Client: The site I want an antibody Fv to grip is mostly loop. It mixes greasy side chains with tyrosines, threonines and an asparagine, and has an acid and an arginine nearby. A binder must cover the greasy parts while still satisfying the polar side chains and exposed backbone. The target is a Kazal-like domain-containing protein from Clupeocephala, and the sequence may be one domain of it.

Target sequence: MRAALVLLCLAVLYSADAEDKSRLYRRPACGDMTVTQACPLNYSPVCGNDGTTYPNECALCVHRLETNADILIVKEGRC

Starting design, heavy and light chains: VH: QVQLVQSGAEVRKPGASVTVSCKTSGYNFDPLYLVWVRQAPGQGLEWMGVIYPDTGHSYFAQKFKGRVTLTRDTSTSTVFMELSSLRSDDTAIYYCARLVQIYERGKIRMLIDFWGQGTLVTVSS VL: DIVMTQSPLSLPVTPGEAASISCRSSQSAPPSNLPTHDDWYLQKPGQSPQLLIYLGSKRATGVPHRFSGSGSGTEFTLKISRVEAEDVGVYYCMQAFFLITFGQGTKVEIK

Here is the predicted structure of the unmutated complex.
């Protein structure tokens, strides 16, 4: 009886966490950036929801501006 | 030991294209950056572009946008620089060089630690 | 683009004298992450450039202690306490935070 209730609570908590994480796309911090602005060269990769690994968030922002695509960050690091 | 070995000298006519290769050894190719720098006779160093071998992304100095293409072949640890629509003032020694990211007291810094031997490209009628 | 401006562009020296080379960047790094720093390169006659000073003040492997770097913000200096004949060549400052730019070079030669 308690074991079944604990398992149910864990399943509910796990499902909520998984759902929150799977829906949590981060909007890149592009600010008032223009297409002509240079990016720093640091390698701090991010994974876009377009399936592309960008070398840093600034590179993703430039690509968003160049293509007019609303690319979000799925996770930090490589895809 | 780290080595960057470039392809040999090239002669081209105006309007042609040239490709210079840079073969790397003695380190892991993918996590490091390669830059291209040229030096016209009697002139200073001029950065042309950088490639991230991991992602294949490249950035270029404004002067060279549209004329320079950087590519890589990870299976041979080689980067290629192609310069198109050549002009006589593109005559220069072209260097590849290794750009590294280091951490010092939590701060990220970038520096060039090794240079290729240079490749003379001559553009003349 | 960040412009790196070196002074002087030509520096004839007598062996044993001190030498000083200045480099000024047109802007500092963005305030949110990295300060602008310079690196110094020496290109001896007929050779590829070689790293001399990095992180503004650290000597690369094998660089003699007569070389020192300093500076902050937009102003940077390379000093050679006693110039030797082997120090002739062209000295470049460089930044690699916003793309990469080199100074114009300072030619050091023996008088």
């Amino acid at each position: 009886m308690r074991a079944a209730l604990v398992l149910l609570c864990l399943a509910v908590l796990y499902s909520a966490d998984a759902e929150d994480k799977s829906r949590l796309y981060r909007r890149p911090a592009c600010g008032d950036m223009t297409v002509t602005q240079a990016c720093p060269l640091n390698y701090s990769p991010v994974c876009g929801n377009d399936g592309t690994t960008y070398p840093n968030e600034c590179a993703l922002c430039v690509h968003r501006l160049e293509t007019n695509a609303d690319i979000l960050i799925v996770k930090e690091g490589r895809c | 030991q780290v080595q960057l070995v470039q392809s040999g000298a090239e002669v081209r006519k105006p309007g042609a294209s040239v490709t210079v290769s840079c073969k790397t050894s003695g380190y892991n190719f993918d996590p490091l950056y390669l830059v291209w720098v040229r030096q016209a006779p009697g002139q200073g160093l001029e950065w042309m572009g950088v490639i991230y071998p991991d992602t294949g992304h490249s950035y270029f100095a404004q002067k060279f946008k549209g004329r320079v293409t950087l590519t890589r072949d990870t299976s041979t640890s080689t980067v290629f620089m192609e310069l198109s629509s050549l002009r006589s003032d593109d005559t220069a020694i072209y260097y590849c060089a290794r750009l590294v990211q280091i951490y010092e007291r939590g701060k990220i810094r970038m520096l060039i630690d090794f240079w290729g031997q240079g490749t003379l490209v001559t553009v003349s009628s | 683009d960040i412009v790196m401006t070196q002074s002087p562009l030509s520096l004839p020296v007598t062996p044993g004298e001190a030498a000083s080379i200045s480099c000024r960047s047109s802007q500092s790094a963005p305030p949110s992450n990295l300060p602008t720093h310079d690196d110094w390169y020496l290109q001896k006659p007929g050779q590829s450039p070689q790293l001399l000073i990095y992180l503004g003040s650290k000597r690369a492997t094998g660089v003699p202690h007569r070389f020192s770097g300093s500076g902050s913000g937009t102003e940077f200096t390379l000093k050679i306490s006693r110039v030797e004949a082997e120090d002739v060549g062209v000295y470049y400052c460089m930044q690699a935070f916003f793309l990469i730019t080199f100074g114009q070079g300072t030619k050091v030669e023996i008088k």

Consultant: Every structure and every binding outcome we discuss is computed, not measured. Residue numbers simply count along each chain, rather than following an antibody scheme.

Client: Start with CDR-H2. What does H:T55I + H:H57Y do, putting in a greasier side chain and a larger aromatic one?

Consultant: The double variant scores above the parent sequence, so both changes carry forward. In the parent, H:T55 rests on target T53 and H:H57 on target P55. H:I55 now reaches target Y43, T53, P55 and R78, while H:Y57 covers target Y54, P55 and A59. H:L99 also gains contact with target L41. Greater nonpolar and aromatic surface probably helps, but this variant can't divide the credit between the two changes.

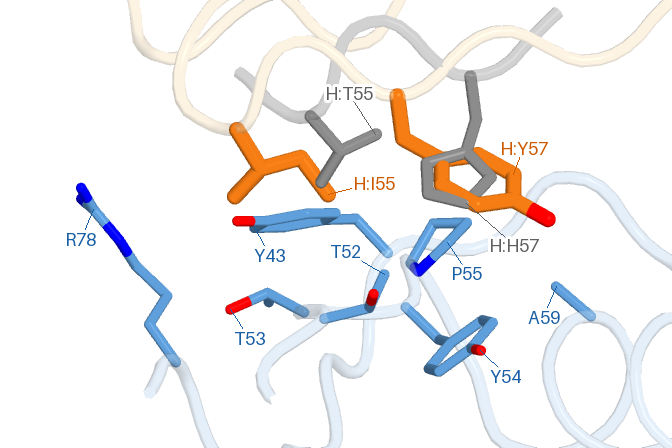
Close-up of H:T55I + H:H57Y, with old side chains gray, new ones orange and target residues, including Y43, T53, Y54 and P55, blue. Each close-up shows one of several predicted models, with close polar atoms joined by dashes; the discussion ignores those that don't recur across predictions.

Client: In CDR-H3, what if the polar side chain at 101 is removed, with H:Q101G?

Consultant: This variant scores far below the parent sequence, which stays as it was. H:Q101 lies against target N42 and its side chain hydrogen-bonds to the backbone of target Y43. Glycine has no side chain to do either, and the model can't place it reliably. Losing that polar contact is the likely reason for the predicted drop.

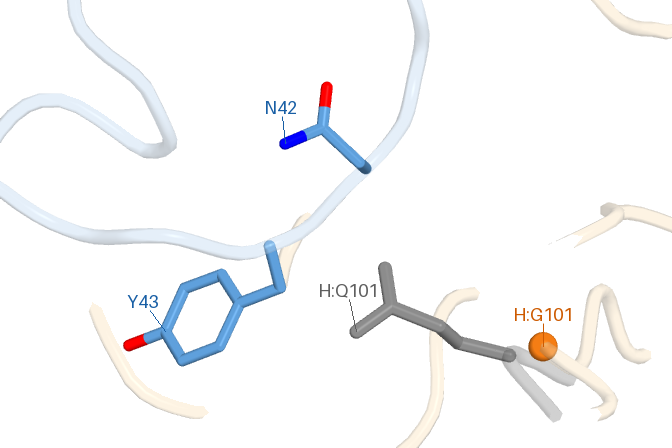
Close-up of H:Q101G beside target N42 and Y43.

Client: What about a pair on different chains: H:Y59R in CDR-H2 + L:F98Y in CDR-L3?

Consultant: That variant scores level with the parent sequence and isn't adopted. H:Y59 only grazes target Q37, C39 and V62, and H:R59 makes equally light contact with Q37 and A38. On the light chain, F98 rests on target A38 and P40, whereas Y98 keeps only a faint touch on A38. The changes come together, so a small gain from one could hide a small loss from the other.

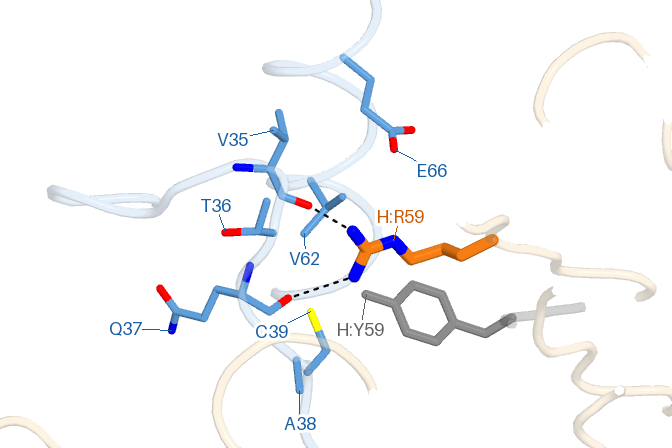
Close-up of H:Y59R, with target residues including Q37, A38, C39 and V62.

Client: And a pair of larger aromatics on the light chain, L:L34Y in CDR-L1 + L:L99W in CDR-L3?

Consultant: No real difference: it scores about the same as the parent sequence, which remains in place. L:L34 leans on target P40, a contact that L:Y34 doesn't keep. L:W99 holds what L:L99 had, namely contact with target A38 and a backbone-to-backbone hydrogen bond with C39. L:F98 also picks up target C39. The extra aromatic bulk brings no predicted advantage as a pair.

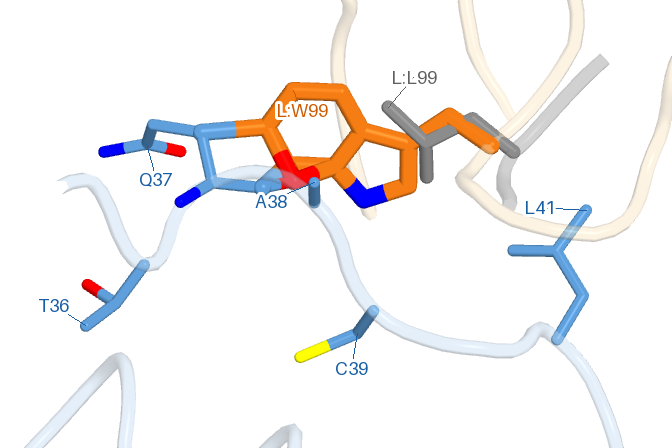
Close-up of L:L99W, with target residues including A38, C39 and L41.

Client: Now charge in place of grease: H:L99E in CDR-H3 + L:L34R in CDR-L1?

Consultant: The pair scores below the parent sequence, so neither change is kept. H:L99 sits against target L41 and L:L34 against target P40. Neither charged replacement has a dependable position in the model. Charged groups are poor partners for nonpolar surface, which plausibly explains the loss, though the pair doesn't show which change costs more.

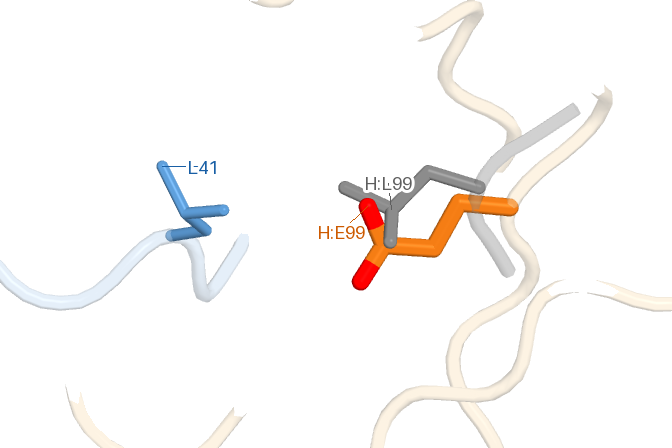
Close-up of H:L99E beside target L41.

Client: Back to H:101. Would a greasy side chain of similar size do, as in H:Q101L?

Consultant: It scores far below the parent sequence, and glutamine stays. The parent's contact with target N42 and side-chain hydrogen bond to the backbone of Y43 both disappear, and the leucine's placement is uncertain. Leucine nearly matches glutamine in size but can't hydrogen-bond through its side chain. Together with H:Q101G, this suggests that polarity matters here, not just filled space.

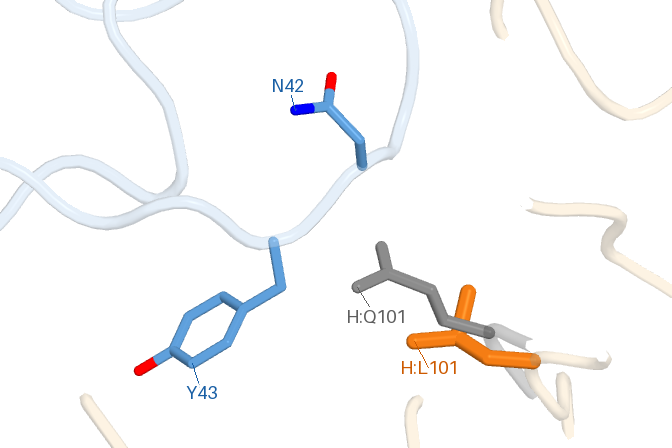
Close-up of H:Q101L beside target N42 and Y43.

Client: In CDR-L3, what happens if an aromatic ring gives way to a smaller greasy side chain, L:F97L?

Consultant: The variant scores about even with the parent sequence, which is retained. L:F97 makes only slight contact with target P40, and L:L97 brushes P40 and L41 just as lightly. With so little contact either way, a small predicted effect is unsurprising.

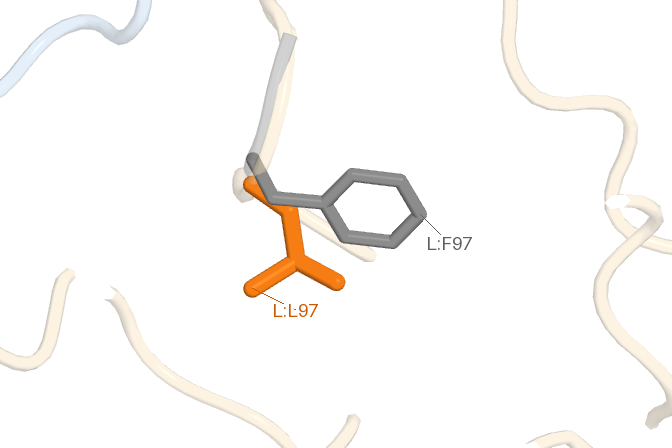
Close-up of L:F97L, where no target residue is close enough to be drawn.

Client: Returning to H:59 in CDR-H2, what does H:Y59I do, swapping the aromatic for a compact greasy residue?

Consultant: It scores above the parent sequence, and H:I59 joins it. The contacts don't make the reason obvious. H:Y59 grazes target Q37, C39 and V62; H:I59 has only a light touch on L41, and H:Y57 loses its contact with target A59. The improvement is predicted, but its cause remains open.

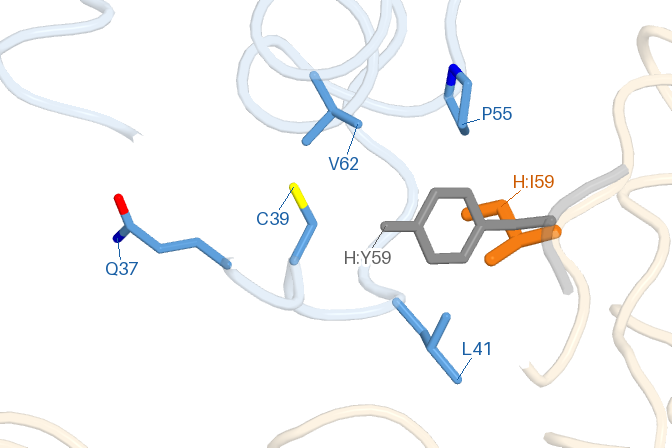
Close-up of H:Y59I, with target residues including Q37, C39, L41 and V62.

Client: H:V50, also in CDR-H2, is small. What does the much bulkier H:V50Y do?

Consultant: It scores far below the parent sequence and is dropped. H:V50 hardly meets target L41, while H:Y50 rests firmly on it, so the listed contact actually improves. The added bulk may be poorly accommodated, but the contacts don't show that.

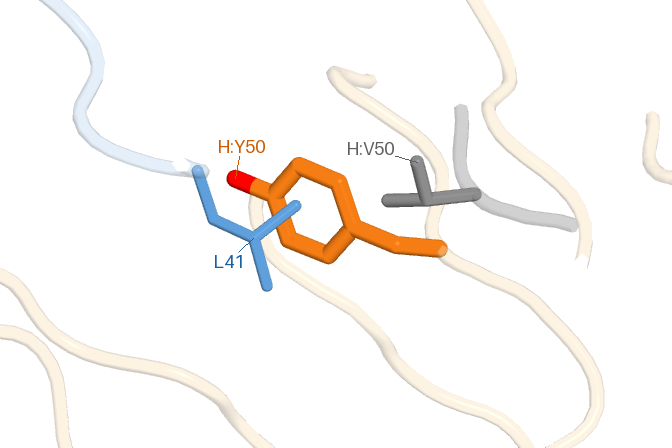
Close-up of H:V50Y beside target L41.

Client: At L:99 in CDR-L3, what about proline, L:L99P?

Consultant: This variant scores far below the parent sequence, so leucine remains. L:L99 touches target A38, and L:P99 has no lasting contact. Its neighbors shift: L:F97 gains target C39 and P40, while L:F98 gives up A38 but gains a backbone-to-backbone hydrogen bond with C39. Those gains make the size of the predicted loss hard to explain from contacts alone.

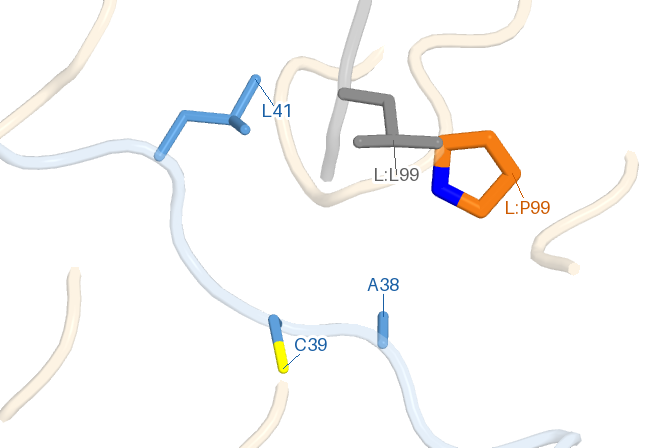
Close-up of L:L99P, with target A38, C39 and L41.

Client: H:I55 arrived as half of a pair. What does reversing it alone, H:I55T, do?

Consultant: The reversal scores below the parent sequence, so isoleucine stays. H:I55 spans target Y43, T53, P55 and R78, but H:T55 keeps only T53. H:I59 gains target L41, evidently without making up the difference. This isolates position 55: the larger, less polar side chain is predicted to be better in this context, probably because it covers more of the target.

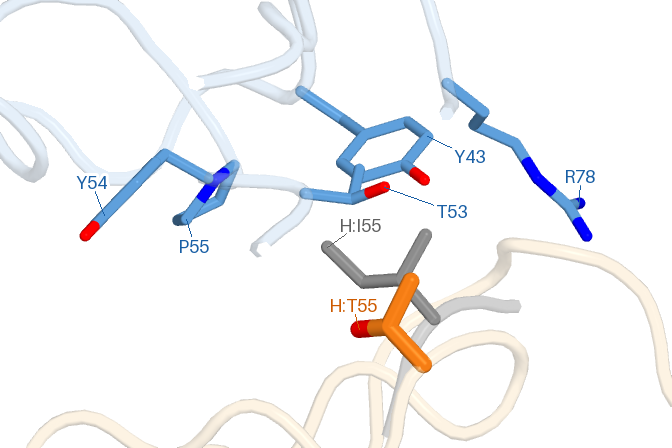
Close-up of H:I55T, with target residues including Y43, T53, P55 and R78.

Client: H:Y52 is at the center of CDR-H2. What if it becomes a small aliphatic, H:Y52V?

Consultant: The variant scores below the parent sequence and isn't carried forward. H:Y52 uses its side chain to hydrogen-bond to the backbone of target L41, and it also lies on Y43 and P55. Valine keeps only Y43. Around it, H:D54 and H:I55 lose packing against Y43, and H:Q101 moves from N42 to Y43. New hydrogen bonds from H:Y33 to the backbone of N42, and between the backbones of L:F97 and L41, don't rescue the score. Valine removes both the ring and the hydroxyl, so this variant can't say which matters.

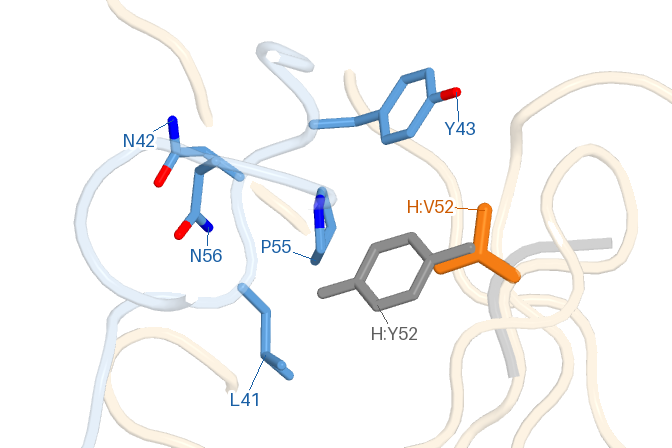
Close-up of H:Y52V, with target residues including L41, Y43 and P55.

Client: Then keep the ring and remove only the hydroxyl: H:Y52F?

Consultant: That scores below the parent sequence too, and tyrosine stays. H:F52 still covers target Y43 and P55, but the hydrogen bond to the backbone of L41 is gone, and H:I55 loses its contact with Y43. Since the hydroxyl is the only group removed, its polar contact probably contributes to predicted binding.

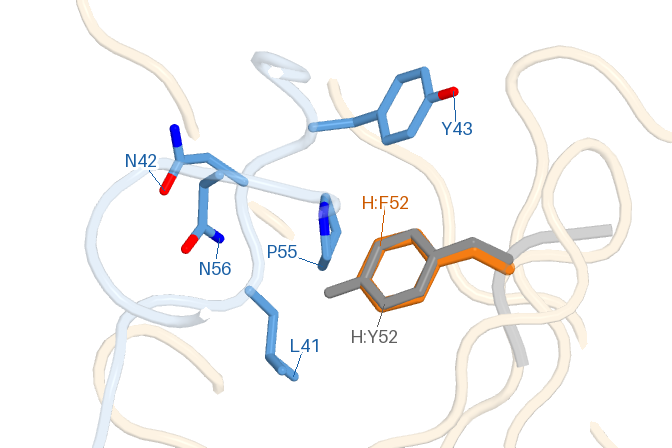
Close-up of H:Y52F, with target residues including L41, Y43 and P55.

Client: And H:Y57, the other residue from that first pair? What does a small polar replacement, H:Y57S, do?

Consultant: It scores far below the parent sequence, which keeps its tyrosine. H:Y57 lies across target T52, Y54 and P55, whereas H:S57 has only passing contact with T53 and P55. H:I59 gains target L41, but that doesn't compensate. Lost aromatic surface is the likely cause.

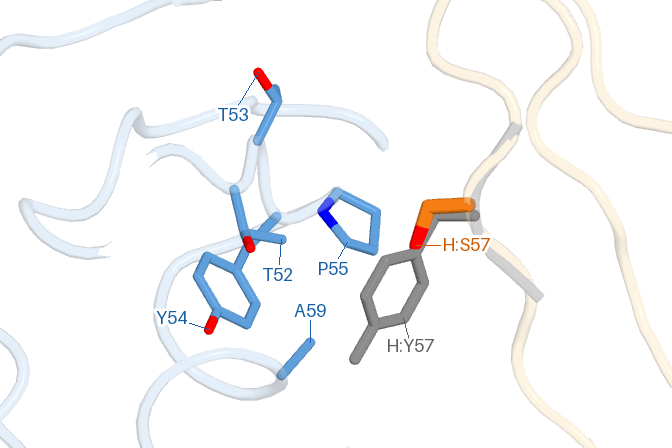
Close-up of H:Y57S, with target residues including T52, Y54 and P55.

Client: At L:99 again, what if the side chain goes entirely, L:L99G?

Consultant: It scores above the parent sequence, and glycine is adopted. L:L99 loses its packing on target A38, but L:G99 forms a backbone-to-backbone hydrogen bond with C39. Elsewhere, H:W47 and H:I59 now rest on target L41, and the backbone of H:D54 hydrogen-bonds to R78. H:Y33 loses its hydrogen bond to the backbone of Y43. The small residue may let the surroundings settle better, though that is only an inference.

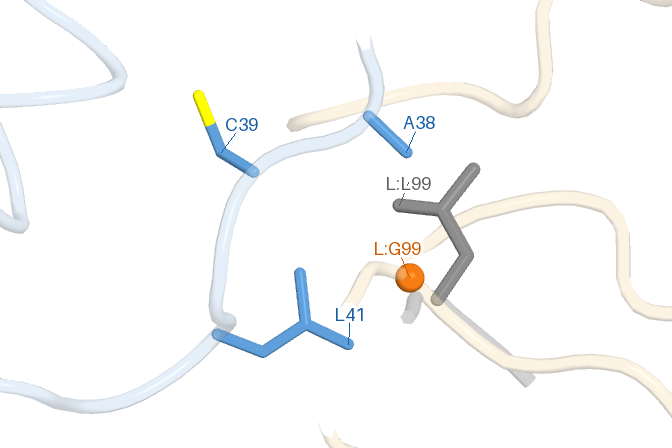
Close-up of L:L99G, with target A38, C39 and L41.

Client: Which sequence leads after all of this, and how does it differ from the start?

Consultant: The leader carries H:T55I, H:H57Y, H:Y59I and L:L99G. It scores far above the starting design, with moderate confidence in its predicted interface.

Final design, heavy and light chains: VH: QVQLVQSGAEVRKPGASVTVSCKTSGYNFDPLYLVWVRQAPGQGLEWMGVIYPDIGYSIFAQKFKGRVTLTRDTSTSTVFMELSSLRSDDTAIYYCARLVQIYERGKIRMLIDFWGQGTLVTVSS VL: DIVMTQSPLSLPVTPGEAASISCRSSQSAPPSNLPTHDDWYLQKPGQSPQLLIYLGSKRATGVPHRFSGSGSGTEFTLKISRVEAEDVGVYYCMQAFFGITFGQGTKVEIK

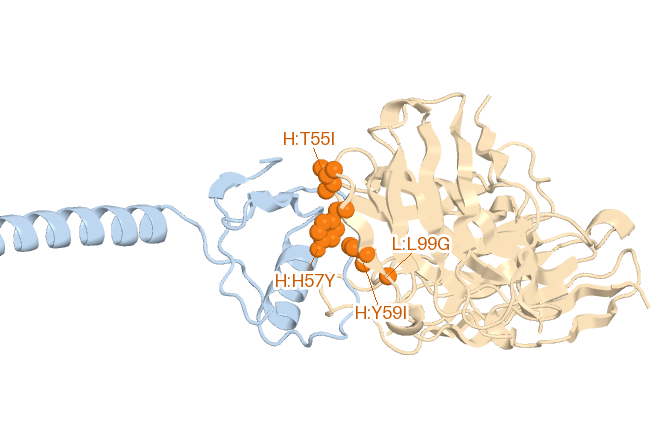
The whole final complex, with the target pale blue, the binder pale orange and the side chains that differ from the start shown as orange spheres.

Client: So what does this target want from a binder?

Consultant: The predictions favor a CDR-H2 that combines grease with well-placed polarity. Position H:52 wants tyrosine, for its ring against target Y43 and P55 and its hydroxyl near the backbone of L41; valine and phenylalanine both fall short. H:55 favors isoleucine over threonine, and H:57 a broad aromatic rather than serine. At H:59, isoleucine is preferred to tyrosine for reasons the contacts leave unclear. H:50 should not become tyrosine.

In CDR-H3, H:101 should remain glutamine, facing target N42 and the backbone of Y43, since both glycine and leucine cost heavily. H:99 probably suits a nonpolar residue against target L41, although glutamate was tried only alongside L:L34R.

On the light chain, L:99 favors glycine and disfavors proline; tryptophan made little difference, but only together with L:L34Y. L:97 accepts phenylalanine or leucine about equally. The broader lesson is to match nonpolar surface with nonpolar side chains, keep the polar groups that meet exposed backbone, and not assume that an added contact means better predicted binding: H:V50Y gains one and still scores far below its parent.